User: The target is the KEOPS complex Pcc1-like subunit from Methanobacteriales.

Target sequence: MIQNTPLKSVESEIEIVFDSNLQAQVVFTSVNPEIISSPSQRSSMEMLVKGKSIFLKIKSKDSASFRASLNSSIKWIMLSLDVLDLQKEDY

Starting nanobody, numbered sequentially: QVQLQESGGGLVQAGGSLRLSCTASGRTSIISQMGWFRQAPGKDREFVAAITRSDGTTDNAGSVKGRFTISRDNAKNTVYLQMNSLKPEDTAVYYCAASRVAVRGIELAYAYWGQGTQVTVSS

Here is the predicted structure of the unmutated complex.
Amino acid sequence: MIQNTPLKSVESEIEIVFDSNLQAQVVFTSVNPEIISSPSQRSSMEMLVKGKSIFLKIKSKDSASFRASLNSSIKWIMLSLDVLDLQKEDY
Amino acid sequence: QVQLQESGGGLVQAGGSLRLSCTASGRTSIISQMGWFRQAPGKDREFVAAITRSDGTTDNAGSVKGRFTISRDNAKNTVYLQMNSLKPEDTAVYYCAASRVAVRGIELAYAYWGQGTQVTVSS
């Protein structure tokens, strides 16, 4: 008999390495409020900044929810980097 | 902001070798990682290999480990993919991609993409 139990929970920690401690810190500050205010019954997310890295931990009920949370988190991080570029005078 | 140009694709017999090149231009100082993805007909695009700009740390997909080697020439803003022991299964369009952050195999982190170069491995 094929088991019809839902997939086990998906849990992963992703390390994202930035150019500097400052860059990582600014991105964390910008994005973390969105991460911690978005828990759902399908997934939850946490972020930790450490040195030049942000560690993103995602816990979700299935692969689809995991992928959605990962994608949205990455998009917010990349957007934050774009906003930082607009505040710089360098090209 | 960043433009990527691939070269080196072509037709090769199984067991042969090819070397792909990708040169970045524009605002290259923002690039932390460069790499290669590939897409075979009818399949999703998949990660192949990546190299960090700062220290040269490499990451390879399991399916190409031991056969493909990624390397860099930072002075030329160029990365290379040396592909050895090629198999028909390696046939795909190979895309160069660049990311502002170093992260393992997450396609969405790569904001800049080349147009792709065809690699065809015949038996």
């Amino acid at each position: 008999m094929i088991q019809n139990t839902p997939l086990k929970s998906v849990e992963s920690e992703i390390e994202i390495v930035f150019d500097s401690n400052l860059q990582a810190q600014v991105v964390f500050t910008s994005v973390n409020p969105e991460i911690i205010s978005s828990p759902s019954q399908r997934s939850s997310m946490e972020m930790l900044v450490k040195g030049k890295s942000i560690f993103l931990k995602i816990k979700s009920k299935d692969s689809a929810s995991f992928r959605a949370s990962l994608n949205s988190s990455i998009k917010w991080i990349m957007l934050s980097l774009d906003v930082l570029d607009l505040q710089k005078e360098d090209y | 902001q960043v433009q990527l140009q691939e070269s080196g694709g072509g037709l090769v017999q199984a067991g042969g070798s090819l070397r792909l090149s990708c040169t970045a231009s524009g605002r290259t100082s923002i690039i932390s990682q460069m790499g290669w993805f590939r897409q075979a007909p009818g399949k999703d695009r998949e990660f192949v290999a990546a190299i960090t700009r700062s220290d040269g740390t490499t990451d390879n997909a399991g399916s190409v480990k031991g056969r493909f080697t990624i390397s860099r020439d930072n002075a030329k803003n160029t990365v290379y993919l040396q592909m050895n022991s090629l198999k028909p299964e390696d046939t795909a369009v190979y895309y160069c991609a660049a990311s502002r952050v170093a992260v393992r195999g997450i396609e969405l982190a790569y904001a800049y993409w080349g147009q792709g170069t065809q690699v065809t491995v015949s038996s």

Advisor: Every structure and change in binding described here is a prediction, not a measurement.

User: The binder's Ser32 hydrogen-bonds to target Asp19, and its Ala109 grazes target Ile74 and Met78. If I introduce S32Y/A109I, does binding go down?

Advisor: Yes, predicted binding drops sharply, and the mutant has no reliable docked position. Either larger side chain could crowd the interface. The starting design remains the current lead.

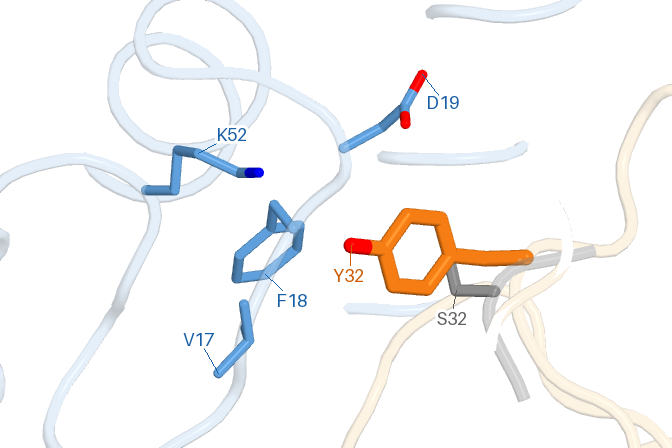
S32Y beside target Val17, Phe18, Asp19 and Lys52, with the old side chain gray, the new one orange and target residues blue. Each close-up shows one of several predicted models, with close polar atoms joined by dashes; the text follows the consensus of the predictions, so the two can differ.

User: Binder Thr52 and Arg104 make no lasting contact with the target. Does T52L/R104S sacrifice binding strength?

Advisor: Yes, predicted strength falls, so neither replacement is kept. The binding geometry becomes uncertain, and the contacts do not explain why.

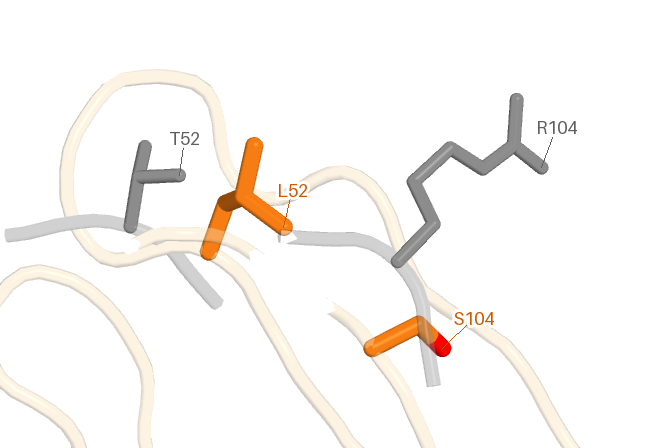
T52L/R104S, with no target residue near enough to draw.

User: Binder Ala102 shares a backbone hydrogen bond with target Val17, and Leu108 rests against target Asn71 and Ile74. Is the A102L/L108K version a better binder than the current lead?

Advisor: Yes, it is predicted to be better and becomes the current lead. Leu102 keeps the backbone bond and adds packing against Val17, while Lys108 touches the same residues as leucine. The added hydrophobic contact may explain the gain, though neither replacement is tested alone.

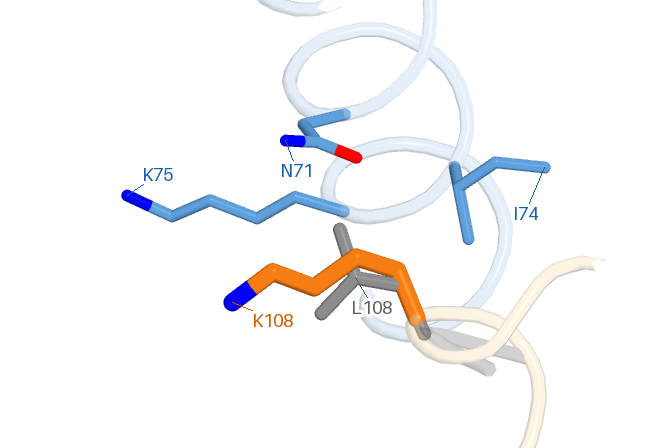
L108K beside target Asn71, Ile74 and Lys75.

User: Leu102 now lies against target Val17, while Ala109 only brushes target Ile74 and Met78. Is L102Y/A109Y an upgrade for binding?

Advisor: No, it is a large predicted downgrade, with no dependable model of the complex. One possibility is that tyrosine cannot fit where Ala109 faces the target helix.

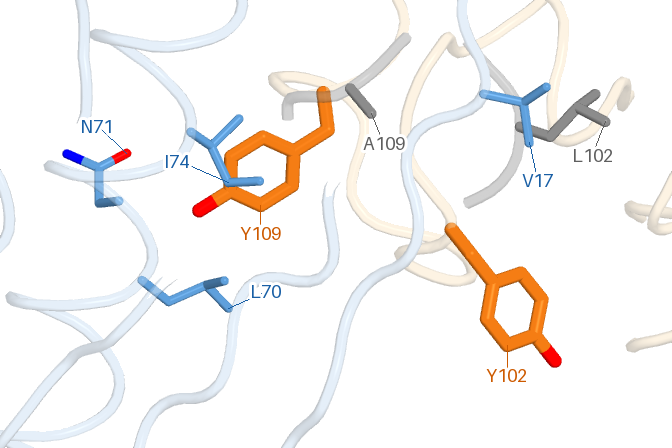
L102Y/A109Y with target Val17, Leu70, Asn71 and Ile74.

User: Ser32 still bonds to target Asp19, and Leu102 to the backbone of target Val17. If I introduce S32L/L102R, does binding go down?

Advisor: No, predicted binding goes up, and both replacements carry forward. In CDR1, Leu32 trades the hydrogen bond for packing against target Phe18 and Asp19. In CDR3, Arg102 preserves both the bond and the packing with Val17. Covering the phenylalanine plausibly helps, but arginine may also contribute.

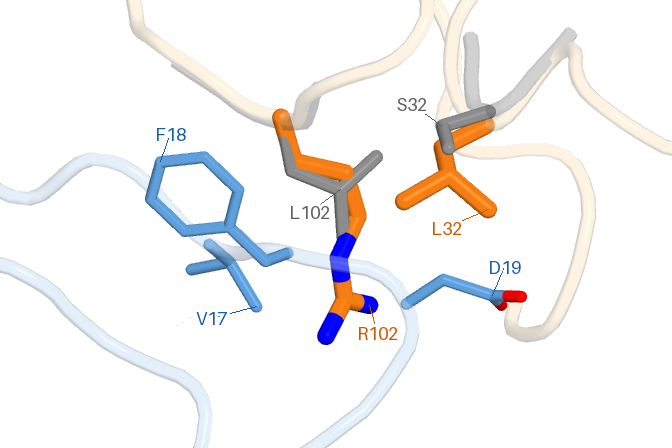
S32L/L102R beside target Val17, Phe18 and Asp19.

User: Lys108 contacts target Asn71 and Ile74, and Ala109 skims target Ile74 and Met78. Does K108R/A109D sacrifice binding strength?

Advisor: Yes, much of the predicted strength is lost, and the binder cannot be placed reliably. Aspartate may be costly here, since hydrophobic neighbours cannot make up for the water a charged group sheds on binding.

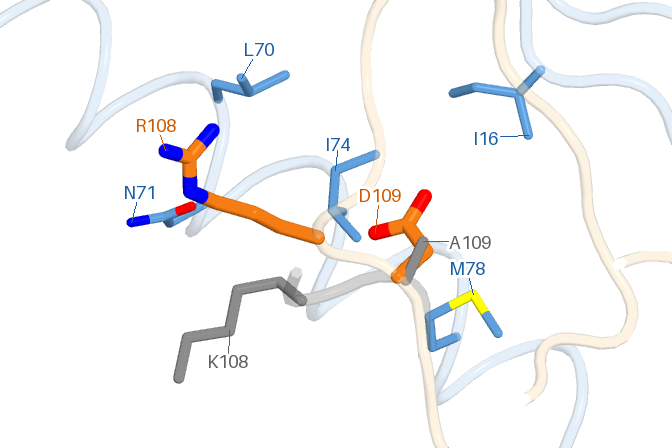
K108R/A109D overlaid on the current lead's pose, with target Ile16, Leu70, Asn71, Ile74 and Met78.

User: Binder Arg27 forms a salt bridge with target Asp85, and Arg102 holds target Val17. Is the R27F/R102Y version a better binder than the current lead?

Advisor: No, it is predicted to be poorer. Tyr102 retains both interactions with Val17, but Phe27 finds no stable partner. The missing salt bridge is the likelier cause.

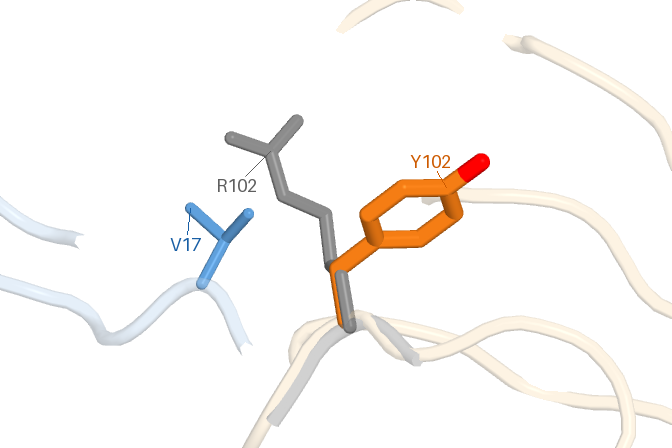
R102Y beside target Val17.

User: In CDR3, Arg100 touches target Leu81 and forms salt bridges with Asp82 and Asp85. Arg102 pairs with target Val17, and Val103 grazes target Ile14, Glu15 and Ile16. Is R100M/R102L/V103W an upgrade?

Advisor: No, predicted binding is far weaker, and the new contacts are uncertain. Leu102 is tolerated in an earlier lead, so suspicion falls on the lost charge at 100 or the bulk at 103.

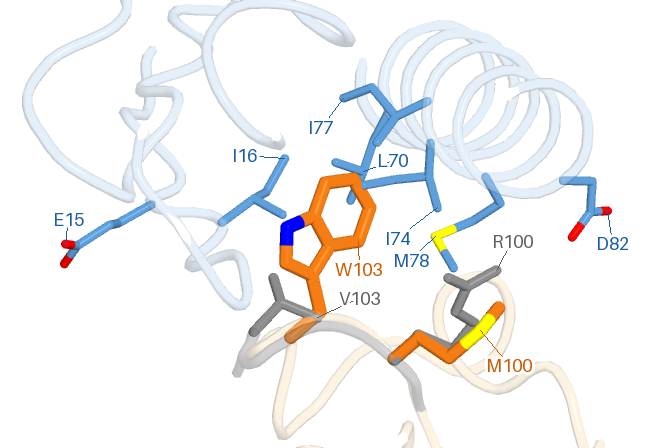
R100M/V103W overlaid on the current lead's pose, with target Glu15, Ile16, Leu70, Ile74, Ile77, Met78 and Asp82.

User: Next to Arg100 and its salt bridges, binder Val101 nestles against target Ile16, Phe18 and Met78. If I introduce R100I/V101I, does binding go down?

Advisor: Yes, computed binding drops steeply, and no convincing complex emerges. Ile100 cannot pair with the target's aspartates, which may account for some of the loss. The effect of Ile101 cannot be separated out.

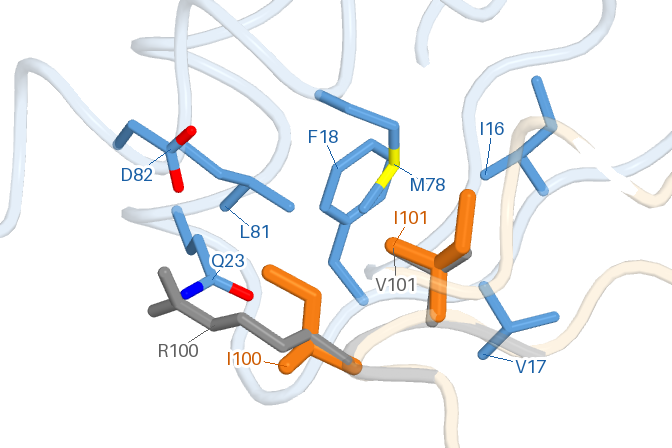
R100I/V101I overlaid on the current lead's pose, with target Ile16, Val17, Phe18, Gln23, Met78, Leu81 and Asp82.

User: Val101 meets target Ile16, Phe18 and Met78, and Ala109 just reaches target Ile74 and Met78. Does V101N/A109D sacrifice binding strength?

Advisor: Yes, the predicted loss is large, and the binder's placement is unresolved. Both replacements bring polar groups to a greasy surface, where they probably lack hydrogen-bond partners.

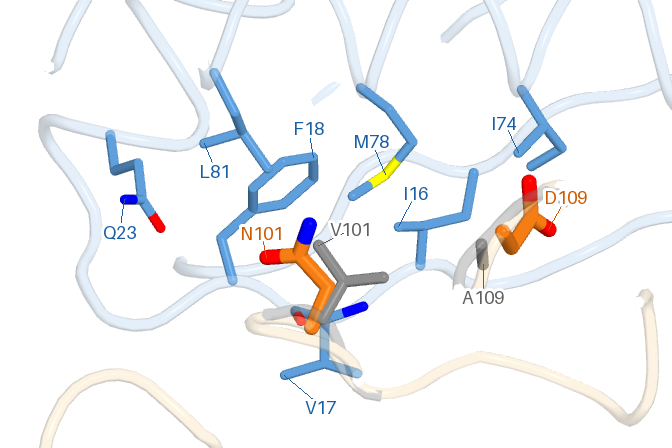
V101N/A109D overlaid on the current lead's pose, with target Ile16, Val17, Phe18, Gln23, Ile74, Met78 and Leu81.

User: Arg100 bridges to target Asp82 and Asp85, Arg102 contacts target Val17, and Ile106 leans on target Ile14, Leu70 and Ile74. Is R100N/R102F/I106V a better binder than the current lead?

Advisor: No, it is predicted to be much poorer, with no trustworthy binding geometry. Losing the charge at 100 and shortening the hydrophobic side chain at 106 could both hurt, while the role of Phe102 is unclear.

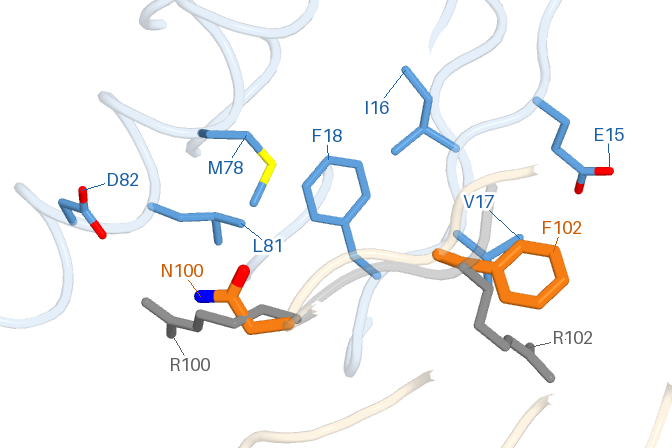
R100N/R102F overlaid on the current lead's pose, with target Glu15, Ile16, Val17, Phe18, Met78, Leu81 and Asp82.

User: Arg102 lies along target Val17, and Ala109 hardly meets target Ile74 and Met78. Is R102Y/A109L an upgrade?

Advisor: No, it is a major downgrade in modelled binding. Tyr102 keeps the Val17 interactions, and Leu109 presses against target Ile16, Ile74 and Met78. However, Val101 loses target Met78 and Ile106 loses target Leu70. Leucine seems to gain its contacts by displacing its neighbours, which fits the poor results of the other mutants that enlarge Ala109.

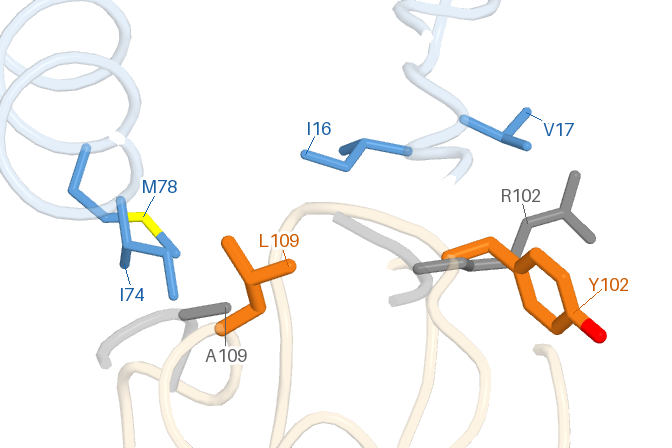
R102Y/A109L with target Ile16, Val17, Ile74 and Met78.

User: Leu32 covers target Phe18 and Asp19, Val101 meets target Ile16, Phe18 and Met78, and Ile106 meets target Ile14, Leu70 and Ile74. If I introduce L32V/V101L/I106P, does binding go down?

Advisor: Yes, it is expected to fall greatly, and no clear docking mode remains. Proline may distort CDR3 by restricting its backbone, but three packing residues change at once.

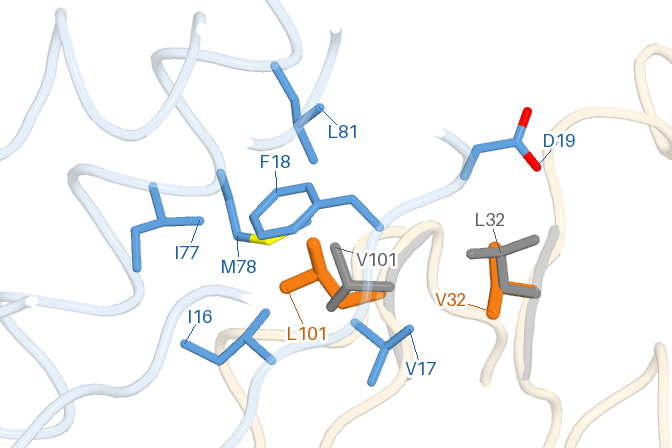
L32V/V101L overlaid on the current lead's pose, with target Ile16, Val17, Phe18, Asp19, Ile77, Met78 and Leu81.

User: Arg27 pairs with target Asp85, and Arg102 with target Val17. Does R27Q/R102A sacrifice binding strength?

Advisor: Yes, predicted strength declines. Ala102 still bonds to and touches Val17, whereas neutral Gln27 makes no persistent contact. As with Phe27, the lost salt bridge is a likely cause, though the smaller residue at 102 may matter too.

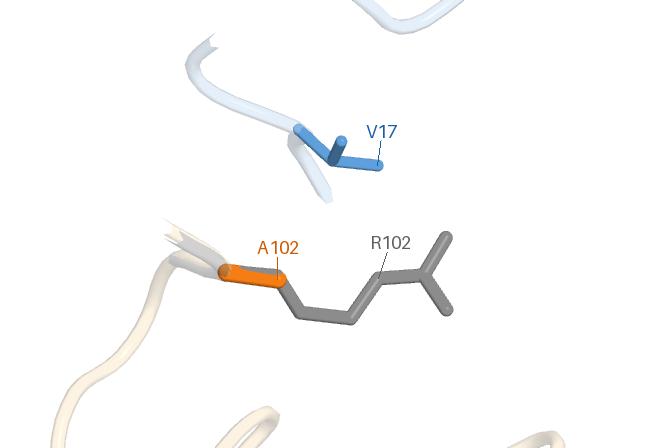
R102A beside target Val17.

User: Binder Ile30 has no regular partner, Arg102 contacts target Val17, and Lys108 rests on target Asn71 and Ile74. Is I30R/R102A/K108L a better binder than the current lead?

Advisor: No, they are predicted to be on par, so the lead stays. Arg30 bridges to target Asp85 but sits near the like charge of target Lys88, and Leu108 adds contact with target Lys75. Meanwhile, Arg27 loses its Asp85 bridge and Leu32 loses target Asp19. The gains and losses appear to cancel.

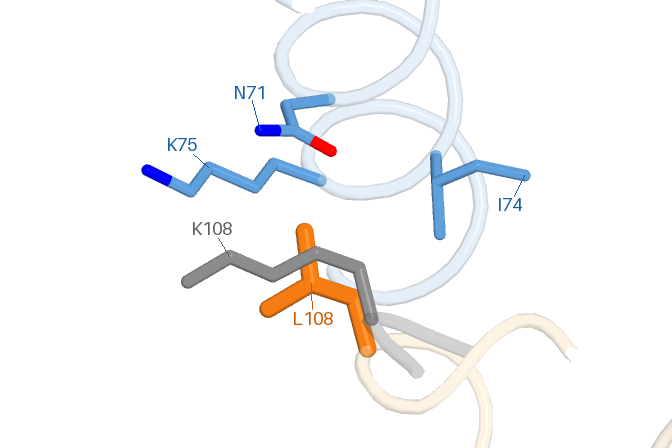
K108L beside target Asn71, Ile74 and Lys75.

User: Binder Ser99 makes no consistent contact, Val101 touches target Ile16, Phe18 and Met78, and Lys108 touches target Asn71 and Ile74. Is S99G/V101F/K108L an upgrade?

Advisor: Yes, it is a predicted upgrade and becomes the current lead. Phe101 keeps valine's partners and also reaches target Ile74, Ile77 and Leu81. The restored Leu108 adds target Lys75, while Gly99 has no stable partner. The ring probably fills hydrophobic space between the target's strand and helix, and glycine may help the loop adjust, but their shares are unknown.

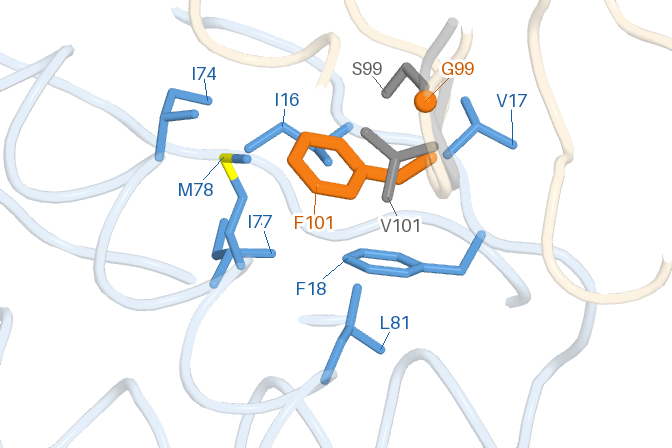
S99G/V101F with target Ile16, Val17, Phe18, Ile74, Ile77, Met78 and Leu81.

User: Phe101 now occupies that hydrophobic space, and Leu108 lies over target Asn71, Ile74 and Lys75. If I introduce F101Y/L108M, does binding go down?

Advisor: Yes, predicted binding falls heavily, leaving no credible docked arrangement. Position 108 accepts both leucine and lysine, so the likelier problem is tyrosine's hydroxyl among nonpolar side chains.

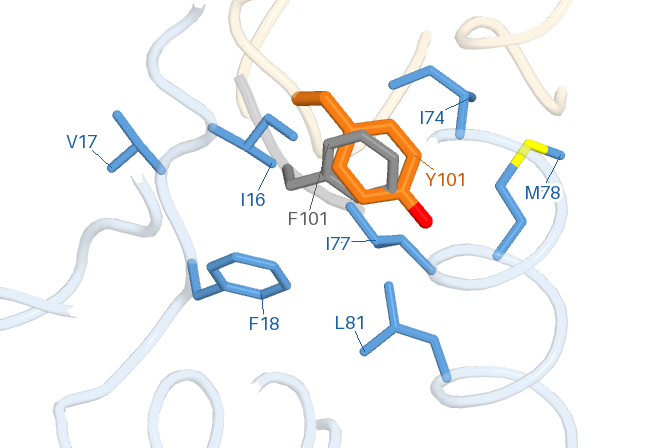
F101Y with target Ile16, Val17, Phe18, Ile74, Ile77, Met78 and Leu81.

User: Ser54 in CDR2 brushes target Asp19, and Arg102 bonds to and lies against target Val17. Does S54N/R102W sacrifice binding strength?

Advisor: No, predicted strength improves, and this mutant becomes the current lead. Asn54 lightly touches target Lys52, and Trp102 keeps both Val17 interactions. Its broad ring may cover the valine better, but the contacts change too little to settle the reason.

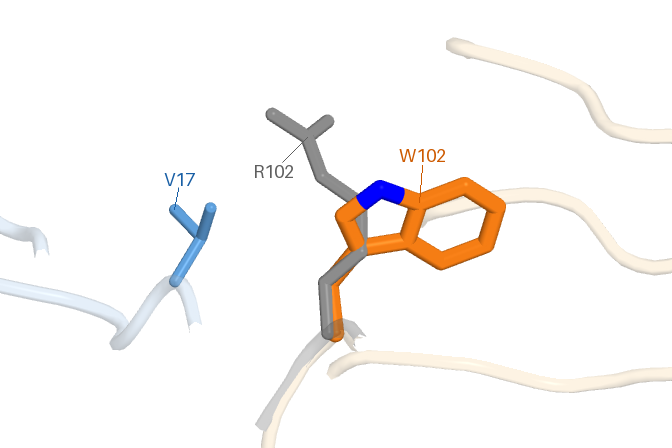
R102W beside target Val17.

User: Arg100 engages target Leu81, Asp82 and Asp85, and Trp102 sits on target Val17. Is R100A/W102F a better binder than the current lead?

Advisor: No, it is predicted to be poorer. Phe102 maintains the Val17 interactions, but Ala100 loses the salt bridges and only grazes Leu81. A new bridge from binder Arg27 to target Glu89 apparently does not compensate. The complex still forms in the model, so losing this charge may not fully explain the steeper falls of the other Arg100 mutants.

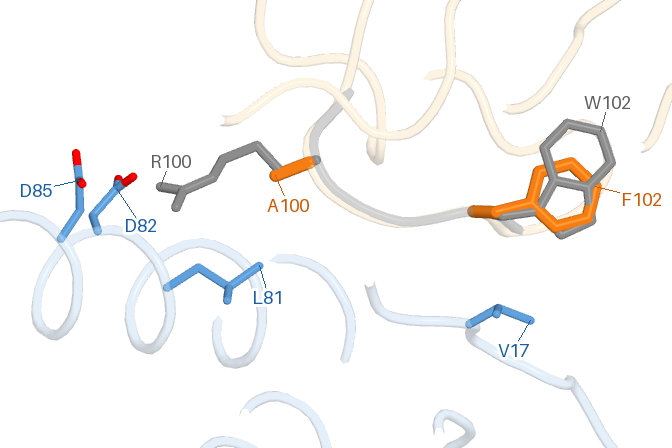
R100A/W102F with target Val17, Leu81, Asp82 and Asp85.

User: Which design is best overall?

Advisor: It is S32L/S54N/S99G/V101F/A102W, relative to the start. It is predicted to bind far better than the starting nanobody, and its interface is modelled with confidence.

Final sequence: QVQLQESGGGLVQAGGSLRLSCTASGRTSIILQMGWFRQAPGKDREFVAAITRNDGTTDNAGSVKGRFTISRDNAKNTVYLQMNSLKPEDTAVYYCAAGRFWVRGIELAYAYWGQGTQVTVSS

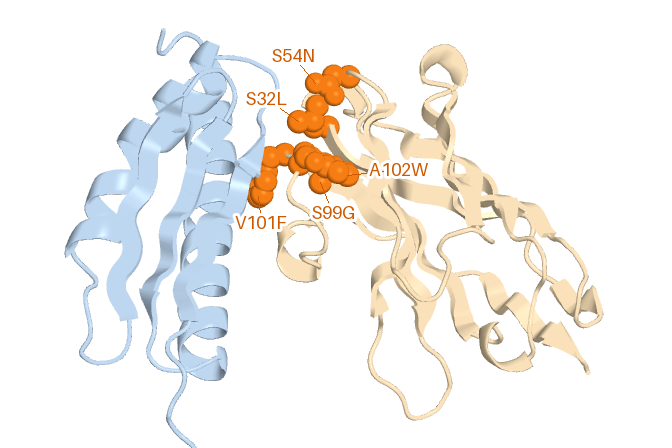
The final complex, with the target pale blue, the binder pale orange and side chains that differ from the start as orange spheres.

User: What does this target want from a binder?

Advisor: The predictions favor a hydrophobic CDR3 spanning the target's strand and helix. Phe101 is central, among target Ile16, Phe18, Ile74, Ile77, Met78 and Leu81. Aliphatic side chains surround it: Val103 on target Ile16, Ile106 on target Leu70, Leu108 on target Asn71, Ile74 and Lys75, and Leu32 from CDR1 on target Phe18. Position 102 bonds to target Val17 through its backbone and accepts varied side chains, with tryptophan in the best design. Positive charge is favored beside the helix's acidic residues, with Arg100 pairing with target Asp82 and Asp85, and Arg27 with Asp85.

Because the replacements come in groups, rules for single positions remain inferences. The predictions argue against removing either arginine, putting a polar group at 101 or proline at 106, and exchanging Ala109 for a bulkier or acidic residue.